# Reading substitutions in a minibinder for the toluene-4-monooxygenase effector

The target is the effector component of the toluene-4-monooxygenase system from Ectopseudomonas mendocina.

Target sequence: STLADQALHNNNVGPIIRAGDLVEPVIETAEIDNPGKEITVEDRRAYVRIAAEGELILTRKTLEEQLGRPFNMQELEINLASFAGQIQADEDQIRFYFDKTM

The site spans the target's N-terminal helix (L3, A4, A7, L8), the adjoining N10 to V13 stretch, strand residues such as I16, Y47, R49 and A84, and loops bearing R44, R45, G85 and F98.

Starting binder, 94 residues: SDVRLSFEEAQQFAQNLRIQFAESKEHPEEVRVTREDLRDIVRVFASAERHIARNEPGKVAAFRRLARGTFDFVADPVLRRLAKRLLAEAWRRN

Backbone model:
């Protein structure tokens, strides 16, 4: 087994971020906003995949702290090349998820 | 052989595939899509369609669009056409 098996068993969710100044703050935010979760980071040069199993939350408050400035969640959307999972977003956070979670 | 996916699980499966197909285009030395992969994926979609038709019949049309649309992300046009033909054949058998 192969690509199909990998895709069937991959429950990772999260943003795929264009390379740039948001990458490091998003990684730090993912670690802070998702305590106890293993955050995986795959740097593919032009973009970076940041993921966790089942659910990954990024809050505006933590992003602002990591950036050192006010932040609009729509600015994150401009820098998303893609994402894994489903998205639930408002002005205070973006949640990536896959409803296999209990 | 009997893969039982809900519609939401099929969405995650399809999205995982689309990411891998994009990776195969951008980094062909690291990720390759083979004919056997496409046959396996079609088998999963066919099995999932039977399960969805039984348990979530209102989602069948959306699922079929999802499955067919996933193969639009296969960069090699020969492989893309193969996958879509296999999928159409699988729908006829279901």
């Amino acid at each position: 087994s192969t690509l199909a098996d990998q895709a069937l068993h991959n429950n990772n969710v999260g943003p795929i971020i264009r390379a740039g100044d948001l990458v490091e703050p998003v990684i730090e935010t993912a670690e802070i906003d998702n305590p106890g979760k293993e955050i995986t980071v795959e740097d593919r040069r032009a973009y970076v995949r940041i993921a966790a199993e089942g659910e990954l939350i990024l809050t505006r408050k933590t992003l602002e702290e990591q950036l050192g400035r006010p932040f609009n969640m729509q600015e994150l959307e401009i820098n998303l090349a893609s994402f894994a999972g489903q998205i639930q977003a408002d002005e205070d956070q973006i949640r990536f998820y896959f409803d296999k979670t209990m | 052989s009997d893969v039982r996916l809900s519609f939401e699980e099929a969405q995650q499966f399809a999205q995982n595939l689309r990411i891998q197909f994009a990776e195969s285009k951008e980094h062909p030395e690291e990720v390759r899509v083979t004919r056997e992969d496409l046959r396996d994926i079609v088998r999963v979609f066919a099995s999932a369609e039977r399960h969805i038709a039984r348990n979530e019949p209102g989602k069948v049309a959306a699922f079929r669009r999802l499955a067919r649309g996933t193969f639009d992300f296969v960069a090699d046009p020969v492989l893309r056409r193969l996958a879509k033909r296999l999928l159409a054949e699988a729908w006829r058998r279901n």

All structures and effects here are computed, and none has been confirmed by experiment. Each round is compared with the parent sequence, the best design so far. Target residues are labelled as such below; all others belong to the binder.

## Round 1: A46G

Verdict on A46G?

Prediction: Slightly beneficial. Neither alanine nor glycine at this helix 2 position keeps contact with the target, so contacts do not explain the gain. A46G joins the parent sequence.

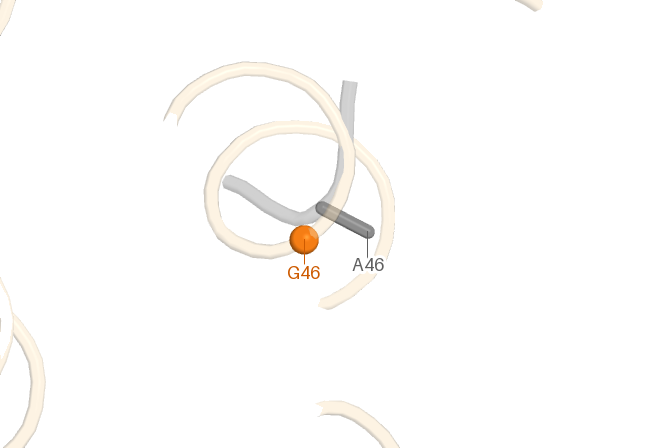
A46G, with no target residue near enough to draw; close-ups show old side chains in gray, new ones in orange and target residues in blue. In every panel, a dashed line is a polar contact in that particular model; the text counts only contacts that most of the models share.

## Round 2: Q12H

Would Q12H be a step forward or backward?

Prediction: Backward, with weaker binding expected. In helix 1, Q12 hydrogen-bonds to the backbone of target N10, N12 and G85. Histidine still rests against target F98 but keeps only the bond to target N10, which may explain the decline.

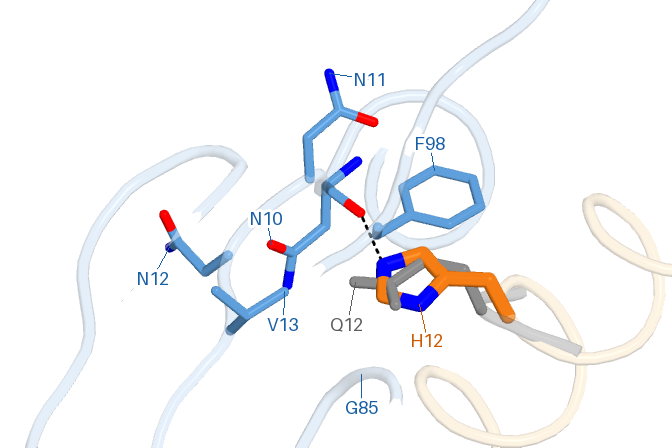
Q12H beside target N10, N12, G85 and F98.

## Round 3: E23R + H27L + A62S

With E23R + H27L + A62S, how would the binder fare?

Prediction: Likely far worse than the parent sequence. The binder can no longer be placed reliably. E23, in helix 1, forms salt bridges with target R44 and R49, so an arginine here plausibly brings repulsion, though its effect is not isolated.

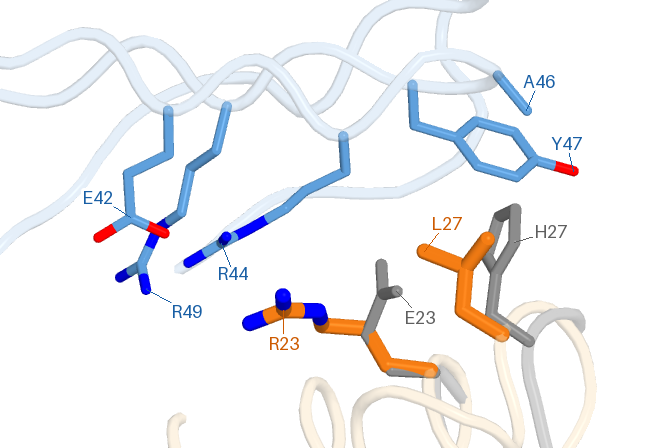
E23R + H27L near target R44, Y47 and R49, with the old binder superimposed on the new pose.

## Round 4: Q12H + Q20L + E23D

Verdict on Q12H + Q20L + E23D?

Prediction: Neutral. The shorter D23 preserves the salt bridges to target R44 and R49, and L20 lies against target L3 as glutamine does. The added substitutions seem to offset Q12H, but the parent sequence stays.

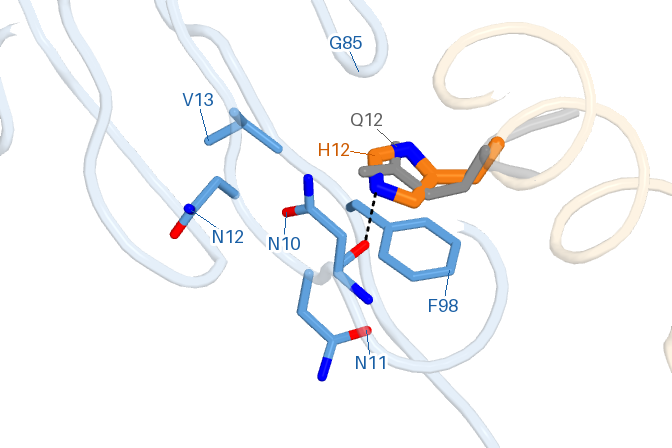
Q12H with target N10, N12 and F98.

## Round 5: E8I + Q12N + E23M

Would E8I + Q12N + E23M move the binder forward or back?

Prediction: A long way back. M23 touches target R44 but has no charge to pair with it, and E30 also loses its salt bridge there. The shorter N12 misses the backbone of target N12 and G85. Either loss could contribute.

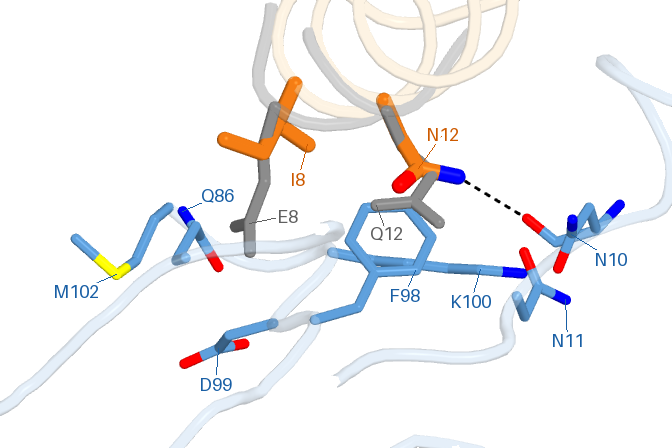
E8I + Q12N near target N10, F98, K100 and M102.

## Round 6: Q12M + E30D + I41L

How would a binder carrying Q12M + E30D + I41L compare?

Prediction: Likely worse. Methionine keeps contact with target F98 but lacks the amide that bonds to the target backbone. In the loop, D30 appears too short to reach target R44. L41 adds contact with target L3, apparently without compensating.

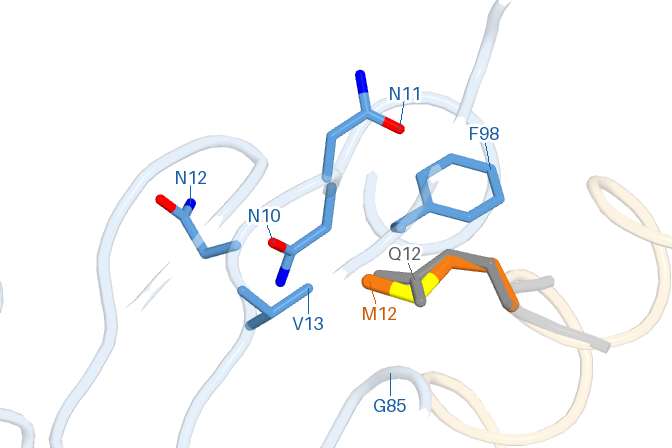
Q12M beside target N11 and F98.

## Round 7: R32E

Verdict on R32E?

Prediction: Slightly detrimental. This loop position only grazes target L3 with either charge. I41 loses touch with target A4, but the contacts offer no clear cause.

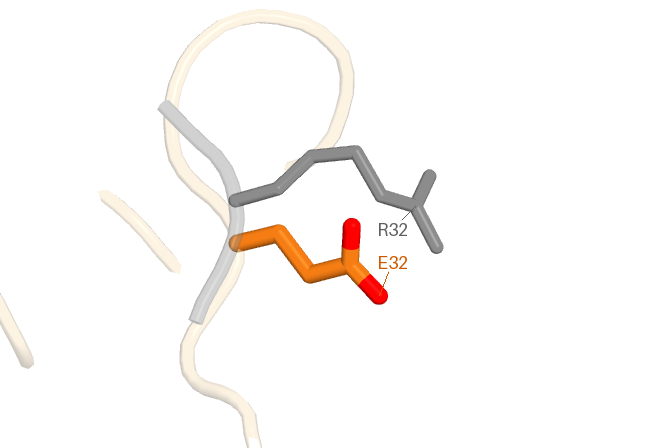
R32E, with no target residue close enough to show.

## Round 8: E8S + F13W + D40L

Would E8S + F13W + D40L be an advance or a setback?

Prediction: A large setback, with no dependable binding pose. In the parent sequence, F13 nestles against target A4, A7 and L8, where tryptophan may be too bulky. Disturbing the contacts of E8 with target F98 and D40 with target S1 could also matter.

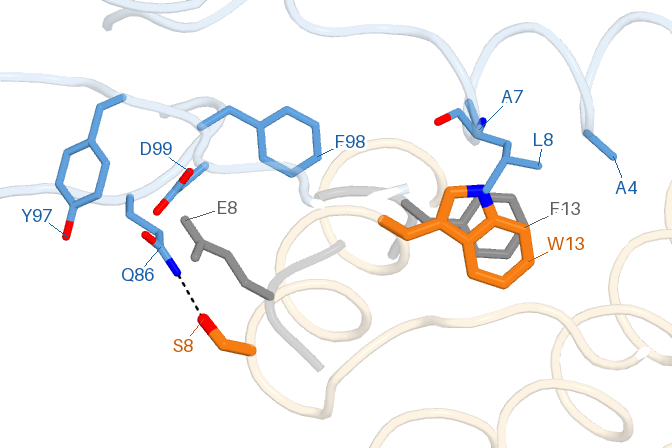
E8S + F13W near target A4, A7, L8 and F98.

## Round 9: L17W + H27Q + E30Y + D40H

With L17W + H27Q + E30Y + D40H, how would the binder fare?

Prediction: Likely far worse, and its placement becomes uncertain. Tryptophan may crowd the spot where L17 meets target A7, while E30Y removes a charge partner of target R44. No single substitution can be blamed.

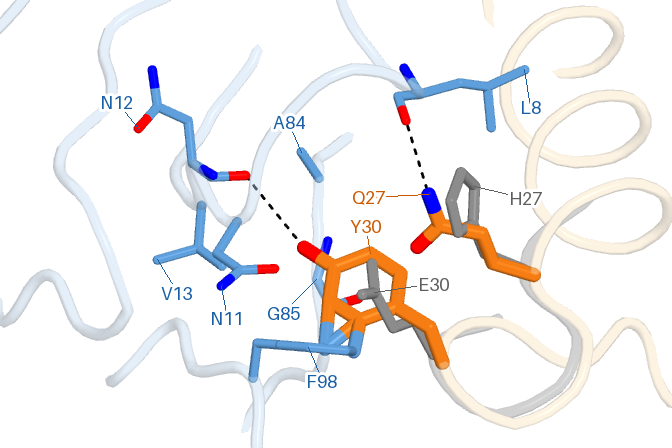
H27Q + E30Y near target N11, N12 and F98, with the old binder superimposed on the new pose.

## Round 10: Q12H + A62R + F71L + A88D

Verdict on Q12H + A62R + F71L + A88D?

Prediction: Neutral. H12 again bonds only to target N10, and the other substitutions, in helices 3 and 4, lie off the interface. H27 gains hydrogen bonds to target R44 and R45, perhaps compensating. None is carried forward.

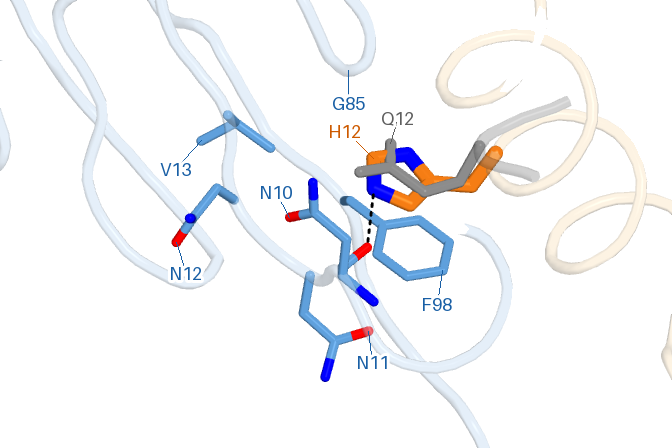
Q12H among target N10, G85 and F98.

## Round 11: Q12N + Q20L + H27R + N55H

Would Q12N + Q20L + H27R + N55H be a step forward or backward?

Prediction: A large step backward. R27 brings positive charge beside target R44 and R45, and the E30 salt bridge disappears. Repulsion is a reasonable suspect, alongside the reduced backbone bonding of N12.

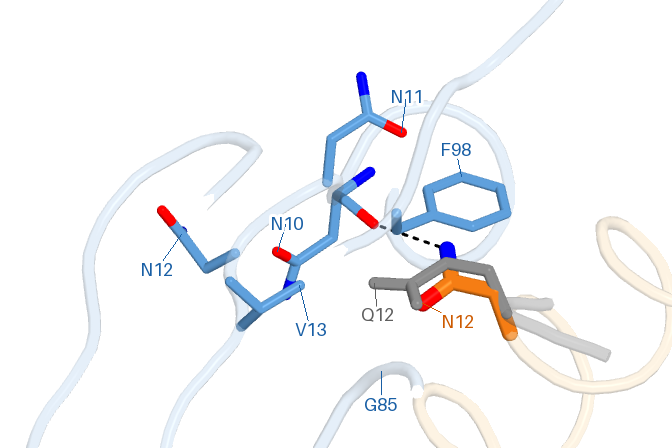
Q12N beside target N10, N12 and F98.

## Round 12: N16E + H27D + E36S + D40Q

How would a binder carrying N16E + H27D + E36S + D40Q compare?

Prediction: Likely far worse. E16 and D27 gain salt bridges to target R49 and R45 respectively, but E30 loses its own. Glutamate also cannot donate the hydrogen bonds that an amide can, and those from N16 to the backbone of target A7 and N10 vanish. The new charge pairs seem a poor trade.

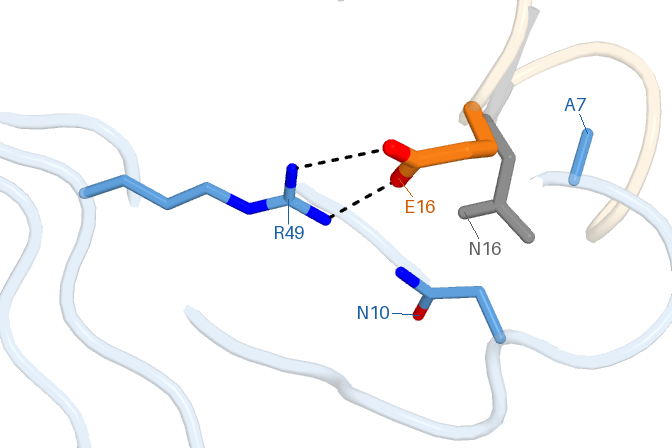
N16E with target A7, N10 and R49.

## Round 13: H27Q

Verdict on H27Q?

Prediction: Detrimental. The histidine ring lies against target R44, whereas glutamine hydrogen-bonds to it. A flat ring may suit arginine's planar end better, although the lost bond from E23 to target Y47 could also count.

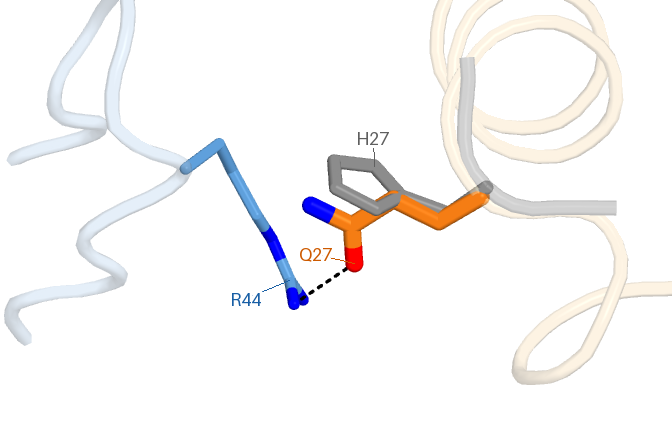
H27Q beside target R44.

## Round 14: E8H + Q12K + H27E + I41F

Would E8H + Q12K + H27E + I41F move the binder forward or back?

Prediction: Back, with poorer modelled binding. E27 pairs with target R44, but K12 trades glutamine's backbone bonds for a bond to target N11. F13 also loses target A4, which the larger F41 touches. Again, an added salt bridge appears insufficient.

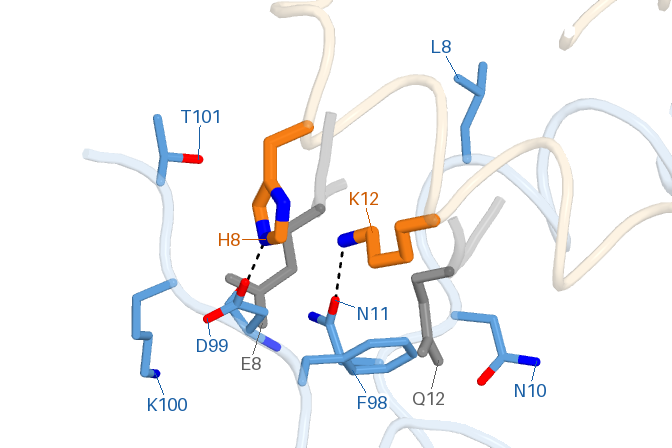
E8H + Q12K near target N11, F98 and D99.

## Round 15: F13D

Were the binder to carry F13D, how would it fare?

Prediction: Likely far worse, with no trustworthy pose. A small charged group replaces the ring covering target A4, A7 and L8. Because this substitution comes alone, it strongly suggests that the patch needs a hydrophobic partner.

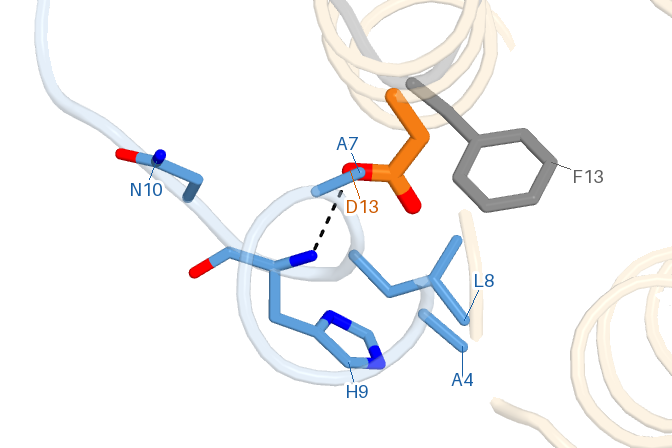
F13D with target A4, A7 and L8.

## Round 16: K25R

Verdict on K25R?

Prediction: Neutral. This helix 1 position keeps its positive charge and makes no lasting target contact either way. The parent sequence retains lysine.

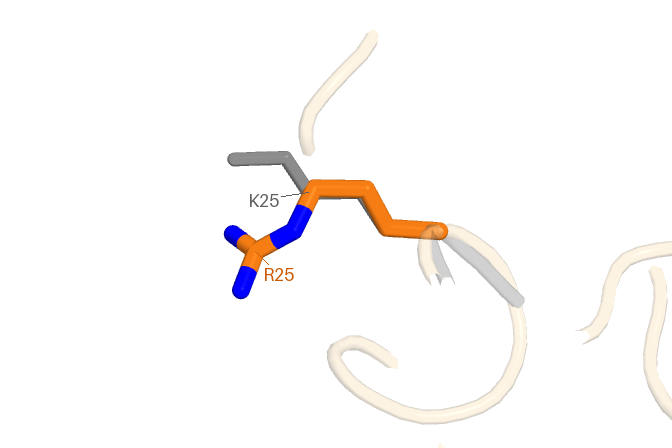
K25R, with no target residue within drawing range.

## Round 17: Q12W + N16Y + H27Y

Would Q12W + N16Y + H27Y be an advance or a setback?

Prediction: A large setback. W12 spreads over target N10 to V13, yet the backbone bonds to target N12 and G85 go. Y16 gives up asparagine's backbone bonds, and Y27 sits on target A46 and Y47 instead of target R44. Together, the bulky rings may displace helix 1.

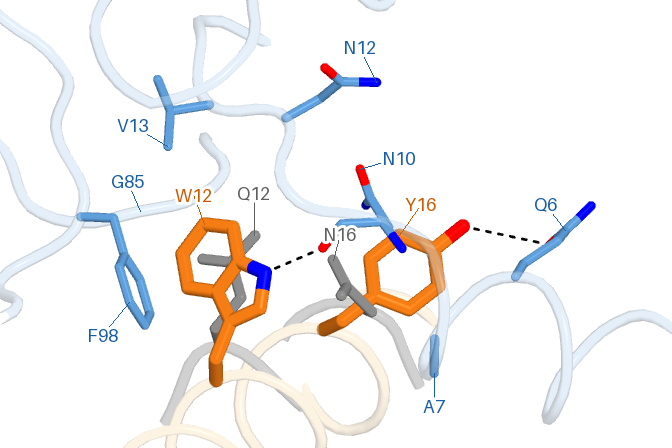
Q12W + N16Y near target Q6, A7, N10 and F98.

## Round 18: Q12H + E23D + H27F + A62S

With Q12H + E23D + H27F + A62S, how would the binder fare?

Prediction: Likely better. F27 lies against target R44 and R45, consistent with a ring suiting these arginines. D23 keeps the salt bridges, H12 bonds to the backbone of target N10 and N12, and S62 is off the interface. The credit cannot be divided, and all four substitutions join the parent sequence.

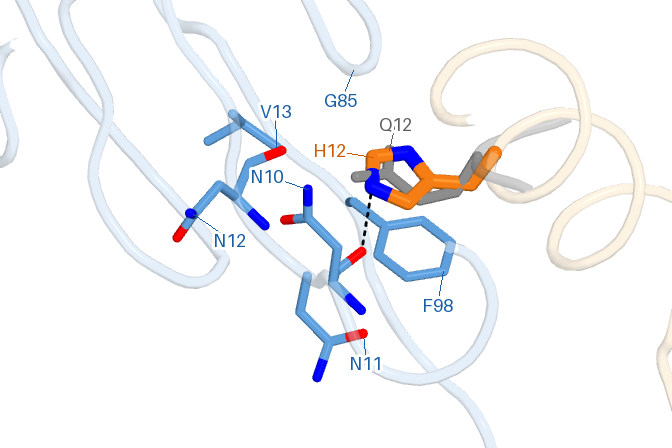
Q12H alongside target N10, N12 and F98.

## Round 19: Q11E + I19F + A22R

Verdict on Q11E + I19F + A22R?

Prediction: Beneficial. Where I19 meets only target R49, the larger F19 also reaches target I16 and A84. R22 extends to target Y47, which alanine does not reach, while position 11 still only brushes target Q86. Fuller packing along helix 1 probably helps, though no substitution is isolated. All three are carried forward.

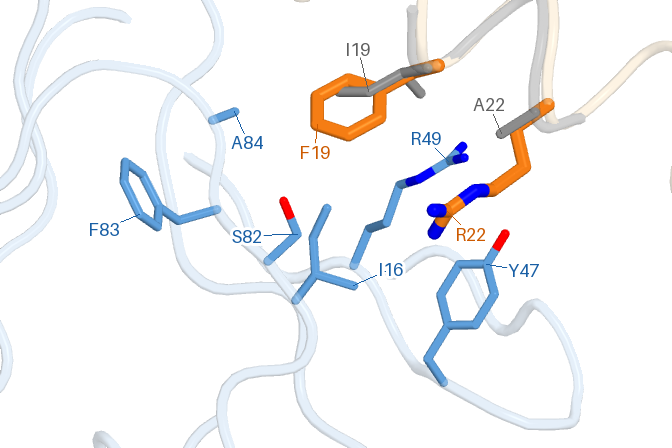
I19F + A22R with target I16, Y47, R49 and A84.

## The resulting design

The best design carries Q11E + Q12H + I19F + A22R + E23D + H27F + A46G + A62S. It is predicted to be far better than the start, with a confidently modelled interface.

Final sequence: SDVRLSFEEAEHFAQNLRFQFRDSKEFPEEVRVTREDLRDIVRVFGSAERHIARNEPGKVASFRRLARGTFDFVADPVLRRLAKRLLAEAWRRN

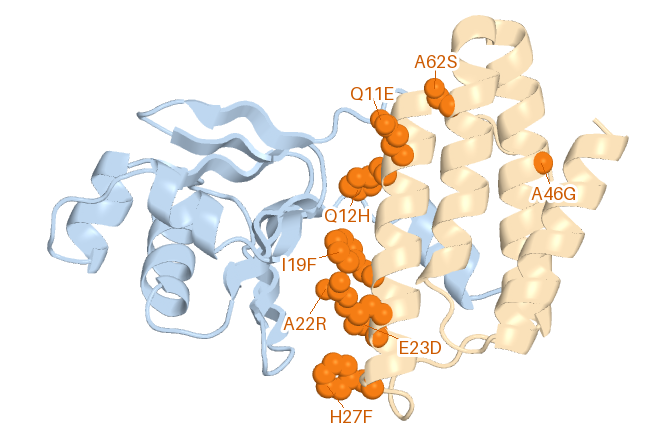
The final complex, with the target in pale blue, the binder in pale orange and side chains that differ from the start as orange spheres.

## What this target wants

The predictions favor an interface carried by helix 1 and the following loop, with helix 2 covering the target's N-terminus. They favor phenylalanine at 13 against target A7 and L8, and backbone hydrogen bonding from N16 and from glutamine at 12, or histidine in some combinations. Around the target's arginines, they favor an acid at 23, glutamate at 30 and a histidine or phenylalanine ring at 27. F19 and R22 extend the packing over the target's strands, though they are only assessed within a group.

The predictions argue against aspartate at 13 and glutamine at 27. With less certainty, since these substitutions come in combinations, they also disfavor removing the acid at 23, placing arginine at 27, and putting tryptophan at 12, 13 or 17.